Student: Here is the starting design, a nanobody: QVQLQESGGGTVQPGGSLKLSCSAAPELASSIKAMGWFRQAPGQEREFVAGIRSNFGTTYYADSVKGRFTISRDNAMNAVYLQMNSVKAEDTAVYYCAARARWSLFLREEDFDYWGQGTQVTVSS

Its target is the MgtE intracellular N domain-containing protein from Ectothiorhodospira: MTRIINHMGRLMNQVLRTLESPARPPAESYPVAEAIRRGDFGSARLNFLKLPRQSQIRMLQTMDQSAIRRLTLGLPDTTLAHLCAQGPAPLGKTIVGALPEGRRRGVSLMCEQHRRQHS

Predicted complex (target, then binder):
Amino acid sequence: MTRIINHMGRLMNQVLRTLESPARPPAESYPVAEAIRRGDFGSARLNFLKLPRQSQIRMLQTMDQSAIRRLTLGLPDTTLAHLCAQGPAPLGKTIVGALPEGRRRGVSLMCEQHRRQHS
Amino acid sequence: QVQLQESGGGTVQPGGSLKLSCSAAPELASSIKAMGWFRQAPGQEREFVAGIRSNFGTTYYADSVKGRFTISRDNAMNAVYLQMNSVKAEDTAVYYCAARARWSLFLREEDFDYWGQGTQVTVSS
Repeated sequence: MTRIINHMGRLMNQVLRTLESPARPPAESYPVAEAIRRGDFGSARLNFLKLPRQSQIRMLQTMDQSAIRRLTLGLPDTTLAHLCAQGPAPLGKTIVGALPEGRRRGVSLMCEQHRRQHS
Repeated sequence: QVQLQESGGGTVQPGGSLKLSCSAAPELASSIKAMGWFRQAPGQEREFVAGIRSNFGTTYYADSVKGRFTISRDNAMNAVYLQMNSVKAEDTAVYYCAARARWSLFLREEDFDYWGQGTQVTVSS
């Protein structure tokens, strides 16, 4: 029984990996994409926060700058700093540039601190 | 009116190289959110080969071509290129350029609205 259950678990993971492709992102991203399509950025942010960091970065790289702005304005500054630090530099510039002036300095400083810790 | 025009197809020996080009009409080019290449071999479904998004220039490749093919674009997104290196017999297909002016998380065939007429690539030994 235990061996059969473990074997089925491995088969399921293999199937999920073969369904993932550049043309078909992981299923966990679908609720975020659907919420963005509807213009429901509240739901989009809630589901976005559930994604692994690298999936968050990959999703942001698919989006235009206006959609990134609408999504990221409602996210915590600490989340934005991590996205800025771990993502490509152009994405970080887009995230920080989309913020009101009062938030930019704090997010930029945290982003730089995180980058230095992981250099 | 033709929105996308492919060029550069032809015959190439296994292990050789070929560069495909796709030009977008200027009015389409200003609104493009993504462009890509699909291919269809005889008796097969059309399959994704490579794609590039206009924001950030992120590139995507099918596993079968990764490391051998490179997609690139000019600065204005007027044209996209597919550099095909180390070609194999299984790369023989009609190659289609595709584009869209809207956002989608996906790069599936149904997520592209504009298509070229196709250019034949033949890898013959």

How does the nanobody sit on it?

Tutor: The structures are models, and every effect on binding is computed from them rather than measured. Numbering is sequential along each chain, with no antibody scheme.

From CDR3, W103 rests on the target's helical residues A33, I36 and M63 and hydrogen-bonds to its T62. The binder's L105, F106 and L107 continue toward the target loop spanning P22 to P25, which framework F48 and CDR2's Y60 also touch. Elsewhere in CDR2, F56 lies among the target's Q61, I68, P90, L91 and T94. In CDR1, K33 forms a salt bridge with target D64.

Student: If the L105M mutant were built, would it bind better than the start?

Tutor: Probably not; it is predicted to fall short. Leucine touches the target's P25, S29, A33 and M59. Methionine trades M59 for Y30, and binder W103 loses a hydrogen bond to target T62. Leucine's branched shape may fit better than a flexible chain. The start remains our baseline, the best design so far.

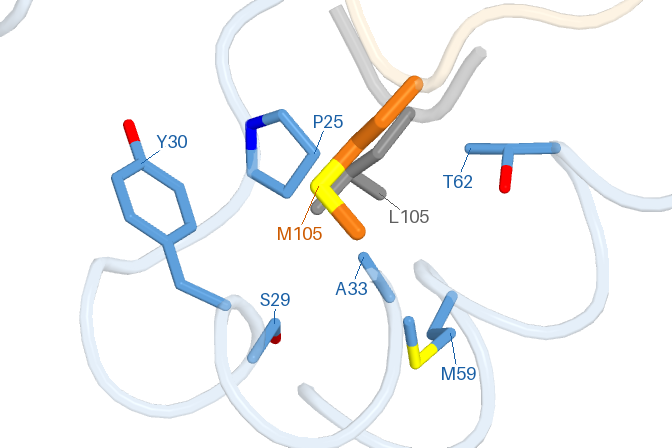
L105M, with the old side chain gray, the new one orange, and target residues including P25, Y30 and M59 blue. Only one of the repeated predictions is pictured each time, with dashes for its possible hydrogen bonds; the text follows the consensus of the predictions, so the two can differ.

Student: Would F106M, next door, tighten or loosen the grip?

Tutor: Loosen it, the models suggest. Phenylalanine lies against the target's R24, P25 and Y30, while methionine keeps only P25 and Y30. It may be a poor substitute for a flat ring in this arrangement.

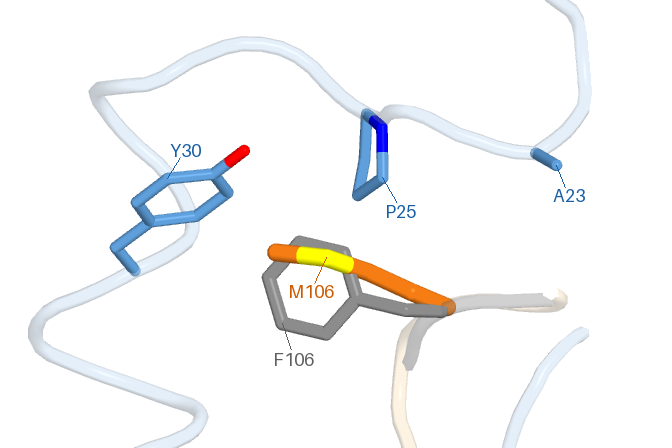
F106M beside target A23, P25 and Y30, with the old binder laid onto the new pose.

Student: How would Y60F in CDR2 change the interaction?

Tutor: It is expected to weaken it. The swap removes only a hydroxyl, yet the ring now just grazes target P22. Binder T58 gains a hydrogen bond to the backbone of target Q61, while W103 loses one to target T62.

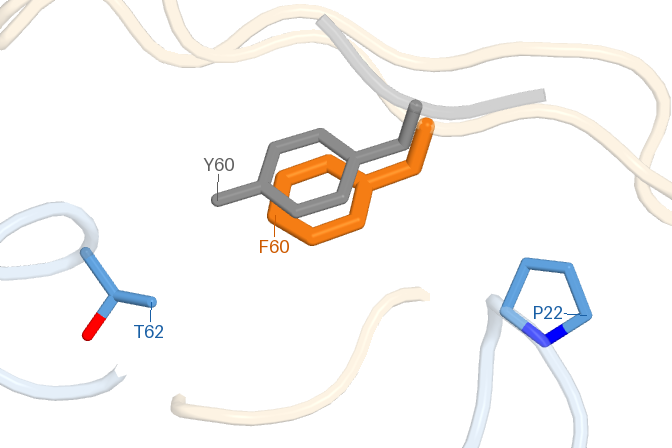
Y60F with target P22 and T62.

Student: Would R100Q in CDR3 make a stronger or a weaker candidate?

Tutor: Stronger, by prediction, so it becomes the baseline. Neither residue touches the target steadily. Binder K33 and Y60 gain contact with target D64 and A23 respectively, but W103 and L107 each lose a hydrogen bond, L105 leaves target M59, and R102 nears the like-charged target R37. These mixed changes don't explain the gain, though shedding a positive charge may help against an arginine-rich target.

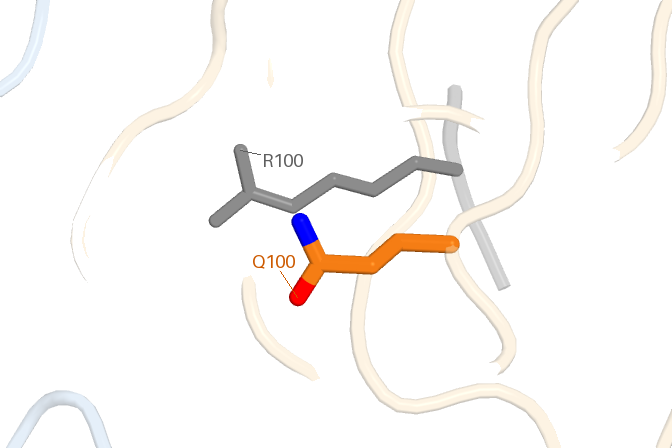
R100Q, with no target residue close enough to draw.

Student: Suppose Y60W were added. Would it beat that baseline?

Tutor: Probably not; its computed binding falls far short. Tyrosine here rests on target A23, whereas tryptophan meets target P22 and R58. Binder K33 and R102 lose packing against target D64 and R37, although L105 regains target M59. The larger ring may unsettle how the nanobody sits.

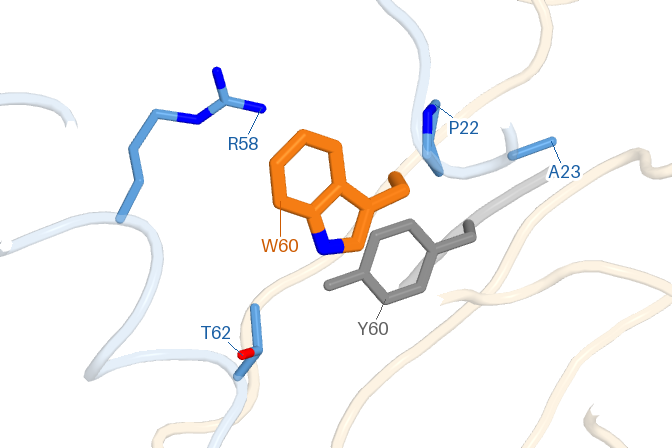
Y60W with target P22, A23, R58 and T62.

Student: Does F56Y, also in CDR2, tighten the hold or loosen it?

Tutor: It is predicted to loosen it greatly. Phenylalanine nestles among the target's Q61, I68, P90 and L91, and the mutant cannot be placed reliably. My inference is that this largely nonpolar pocket has no room or bonding partner for a hydroxyl.

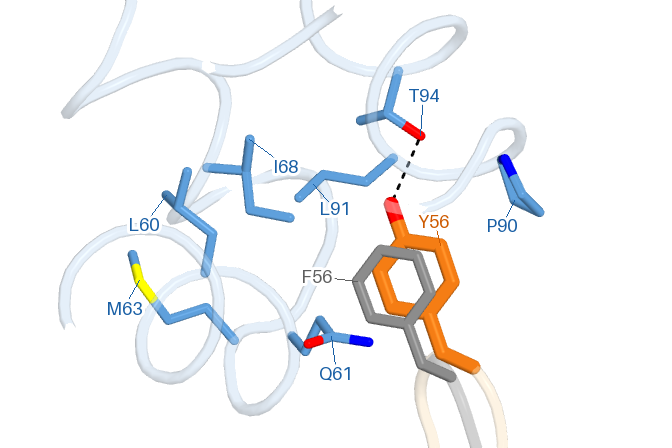
F56Y among target residues including Q61, I68, P90 and L91.

Student: What would K33Y in CDR1 and R53N in CDR2 do together?

Tutor: They would weaken the modelled interaction sharply. In the baseline, K33 pairs with target D64 and R53 leans on target T62. The mutant has no trustworthy pose. Tyrosine cannot make a salt bridge and asparagine has less reach than arginine, but neither swap can be blamed alone.

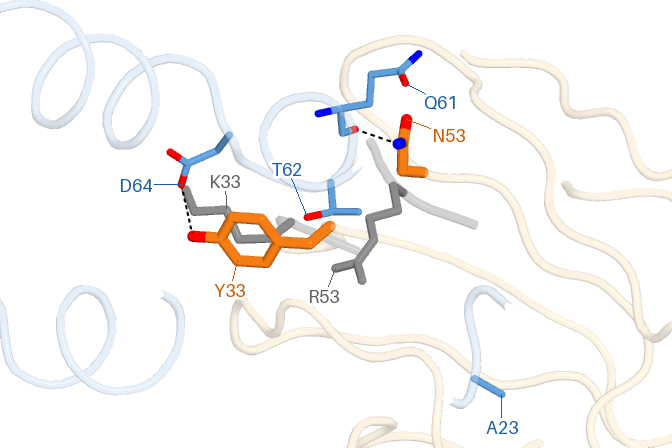
K33Y and R53N with target A23, Q61, T62 and D64.

Student: With R100Q in place, is Y60F a stronger or a weaker candidate?

Tutor: Much weaker, the prediction says. The ring moves from target A23 to P22 as the nanobody shifts. Binder W103 loses target A33, and R102 parts from target R37. Tyrosine's size and hydroxyl may together help set the pose, though no hydrogen bond from it to the target accounts for that.

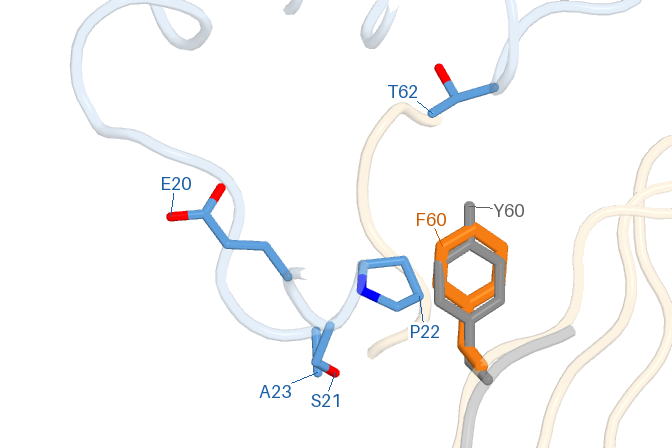
Y60F with target residues including S21, P22 and A23.

Student: Would a mutant with both A101V and E109P in CDR3 outdo the baseline?

Tutor: Most likely, yes; predicted binding improves, and both swaps carry forward with R100Q. Neither position has a lasting target contact before or after. Binder F106 and L107 even lose touch with target S21 and P22, so the contacts offer no explanation. Valine and proline restrict backbone motion and might steady the loop, but their contributions can't be separated.

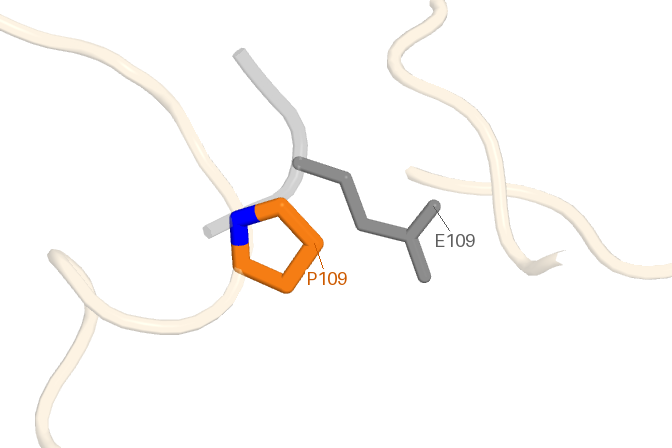
E109P, with no target residue near enough to show.

Student: Would F106I make the grip tighter or looser?

Tutor: Looser, in the models. Phenylalanine spans target P25 and Y30, but isoleucine reaches only Y30, and binder R102 stops resting on target R37. A chain that branches beside the backbone may constrain the loop while covering less than the ring does.

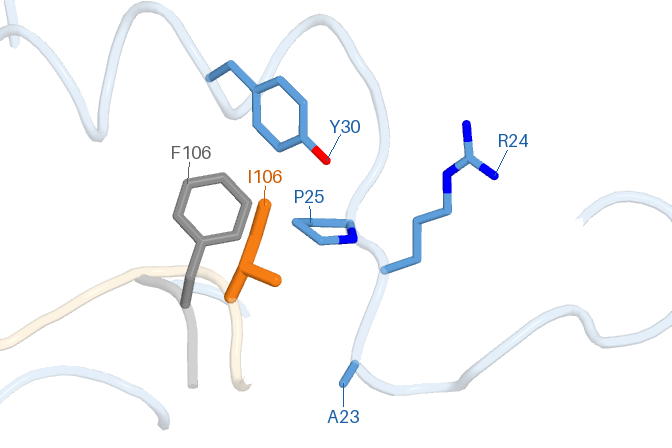
F106I with target A23, R24, P25 and Y30.

Student: How would F56K affect the interaction?

Tutor: It is expected to weaken it severely. The ring that fits among target Q61, I68, P90 and L91 is gone, and no dependable pose emerges. Burying lysine's charge among mostly nonpolar side chains is probably costly.

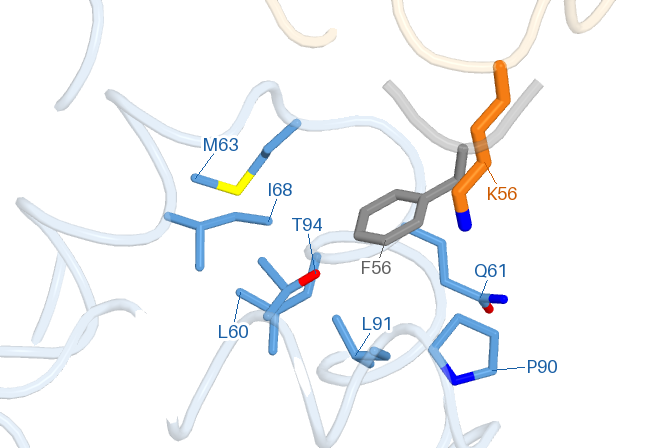
F56K among target residues including I68, P90, L91 and T94.

Student: Do W103F and L105I, together in CDR3, give a stronger or a weaker candidate?

Tutor: A far weaker one, as computed. W103 touches the target's A33, I36, R37 and M63 and hydrogen-bonds to its T62 backbone, while L105 covers target P25, S29, A33 and M59. The mutant's placement is too uncertain to read. Phenylalanine lacks tryptophan's breadth and ring NH, and isoleucine branches differently from leucine, so either or both could be responsible.

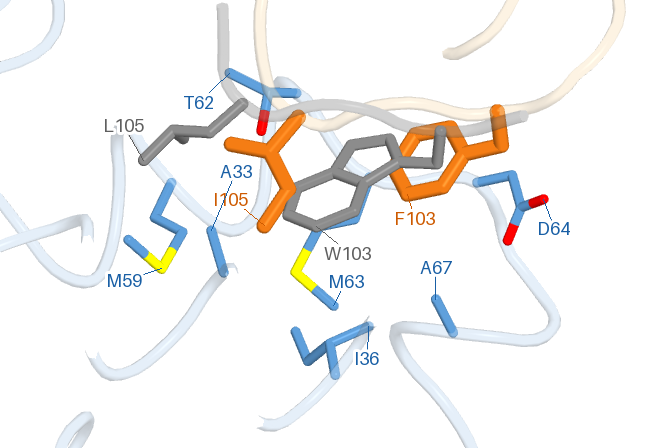
W103F and L105I with target residues including A33, I36, M59 and T62.

Student: If F56Y were built on the current baseline, would it come out ahead?

Tutor: Probably not; predicted binding again falls far behind. Phenylalanine still sits against target Q61, I68, P90 and L91, and tyrosine again leaves the pose unresolved. The changes in CDR3 don't seem to make this pocket more tolerant of a hydroxyl.

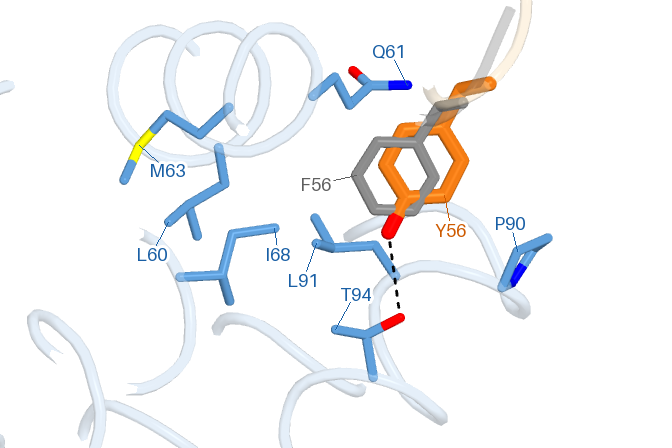
F56Y with target residues including L60, Q61, I68 and L91.

Student: Would L105D tighten or loosen the hold?

Tutor: Loosen it a great deal, by prediction. Leucine covers the mostly nonpolar patch of target P25, S29, A33 and M59, and with aspartate the models settle on no convincing arrangement. A short, charged group would likely give up water there for little in return.

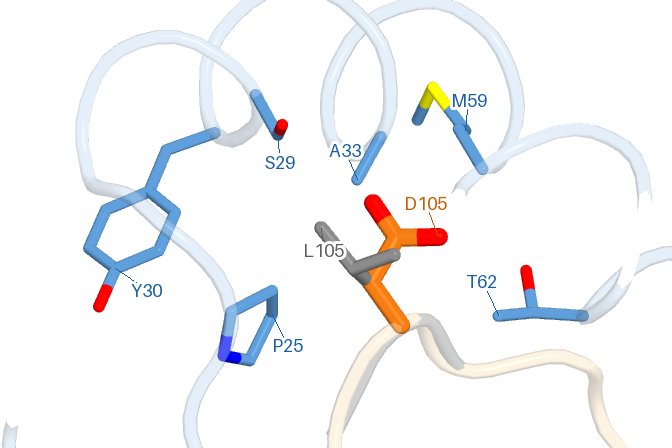
L105D laid onto the earlier design's pose, near target P25, S29, A33 and M59.

Student: And how would F106G change the interaction?

Tutor: It is predicted to strengthen it, and the swap joins the baseline. The ring's contacts with target P25 and Y30 give way to a glycine that only brushes target A23 and P25. However, binder L107 and R108 both gain backbone hydrogen bonds to the backbone of target A23, and L105 gains contact with target T62. Glycine's small size and flexibility plausibly let the two backbones pair, which may be worth more than the ring's packing.

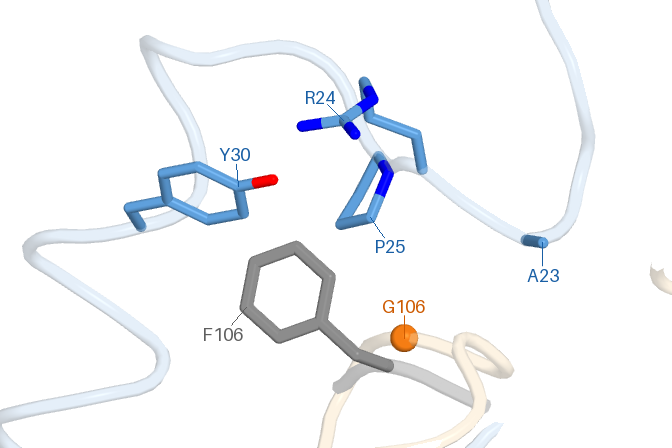
F106G with target A23, R24, P25 and Y30.

Student: Is T58V in CDR2 a stronger or a weaker candidate?

Tutor: Neither; its modelled binding seems equivalent, so threonine stays. Valine sits against target Q61, which threonine only skims. Meanwhile binder L107 gains target P22 but loses its packing and backbone bond with target A23, and F48 also leaves A23. The gains and losses may cancel.

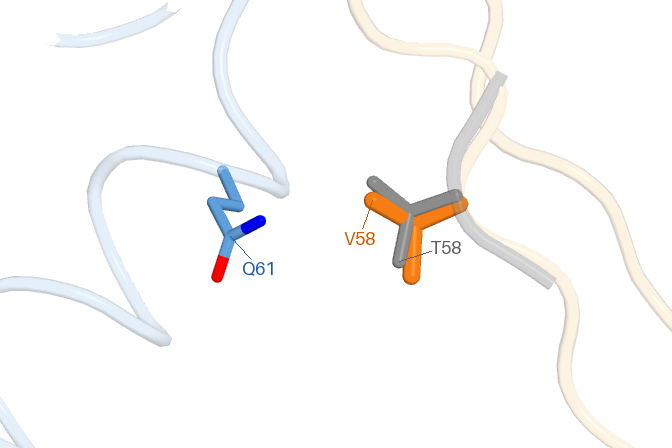
T58V beside target Q61.

Student: Assuming L107F were made in CDR3, would it beat the baseline?

Tutor: Probably not; it is expected to bind less well. Leucine's packing and backbone hydrogen bond are with target A23, and phenylalanine moves both to target P22. Binder F48 and R108 lose their packing on A23 too. The bulkier ring seems to pull the loops out of alignment.

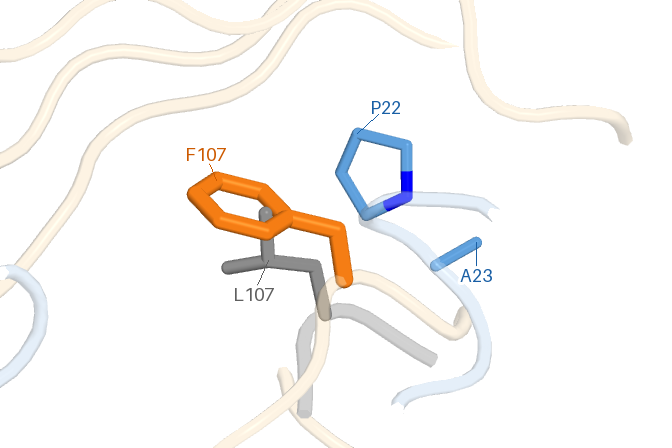
L107F with target P22 and A23.

Student: Would G106W tighten or loosen the grip?

Tutor: Loosen it, according to the models. Unlike glycine, tryptophan lies against target P25 and Y30, and binder N55 gains a hydrogen bond to target Q65. But L107 loses its backbone bond to target A23, F48 leaves that alanine, and L105 leaves target T62. Bulk here appears to come at the neighbors' expense.

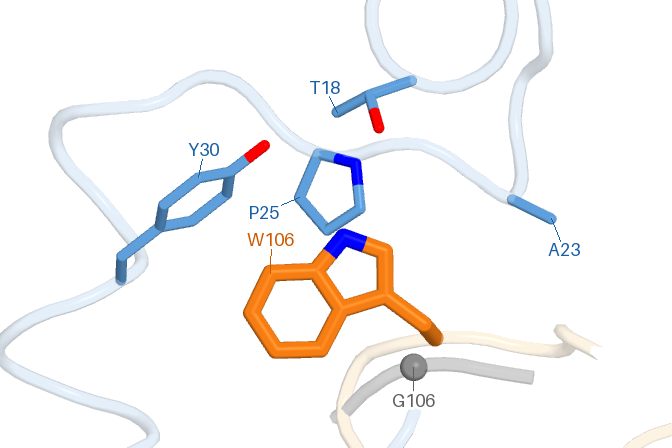
G106W with target T18, A23, P25 and Y30.

Student: Which design comes out best overall?

Tutor: The one carrying R100Q, A101V, F106G and E109P. Its predicted binding is far better than the start's, and its interface is modelled with confidence. Its sequence is: QVQLQESGGGTVQPGGSLKLSCSAAPELASSIKAMGWFRQAPGQEREFVAGIRSNFGTTYYADSVKGRFTISRDNAMNAVYLQMNSVKAEDTAVYYCAAQVRWSLGLRPEDFDYWGQGTQVTVSS

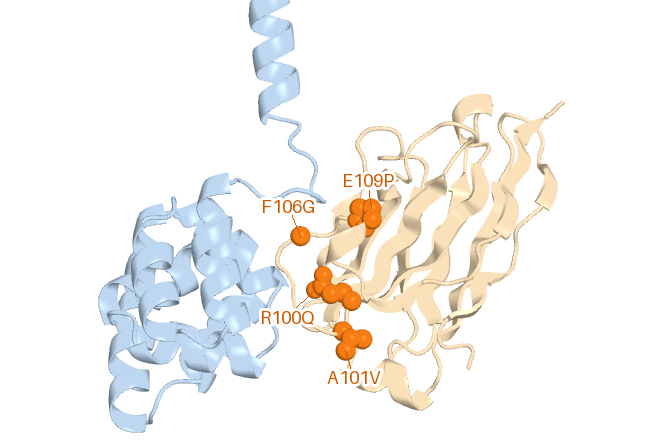
The whole final complex, with the target pale blue, the binder pale orange, and side chains that differ from the start as orange spheres.

Student: So what does this target want from a binder?

Tutor: The predictions favor closely fitted nonpolar anchors. These are phenylalanine at binder position 56 for the pocket around target I68, P90 and L91, leucine at 105 for the patch around target A33 and M59, and probably tryptophan at 103, though no mutant changes it alone. They also favor tyrosine at 60, and keeping the binder's K33 and R53 as a pair facing target D64 and T62.

Along the target's loop, they favor backbone pairing with A23, supported by glycine at binder position 106 and leucine at 107. Away from direct contact, they prefer glutamine at 100, and valine at 101 together with proline at 109. Position 58 accepts threonine or valine about equally.

They argue against a hydroxyl or positive charge at 56, aspartate or methionine at 105, phenylalanine or tryptophan at 60, and extra bulk at 106 or 107, where the backbone seems to need room to meet the target.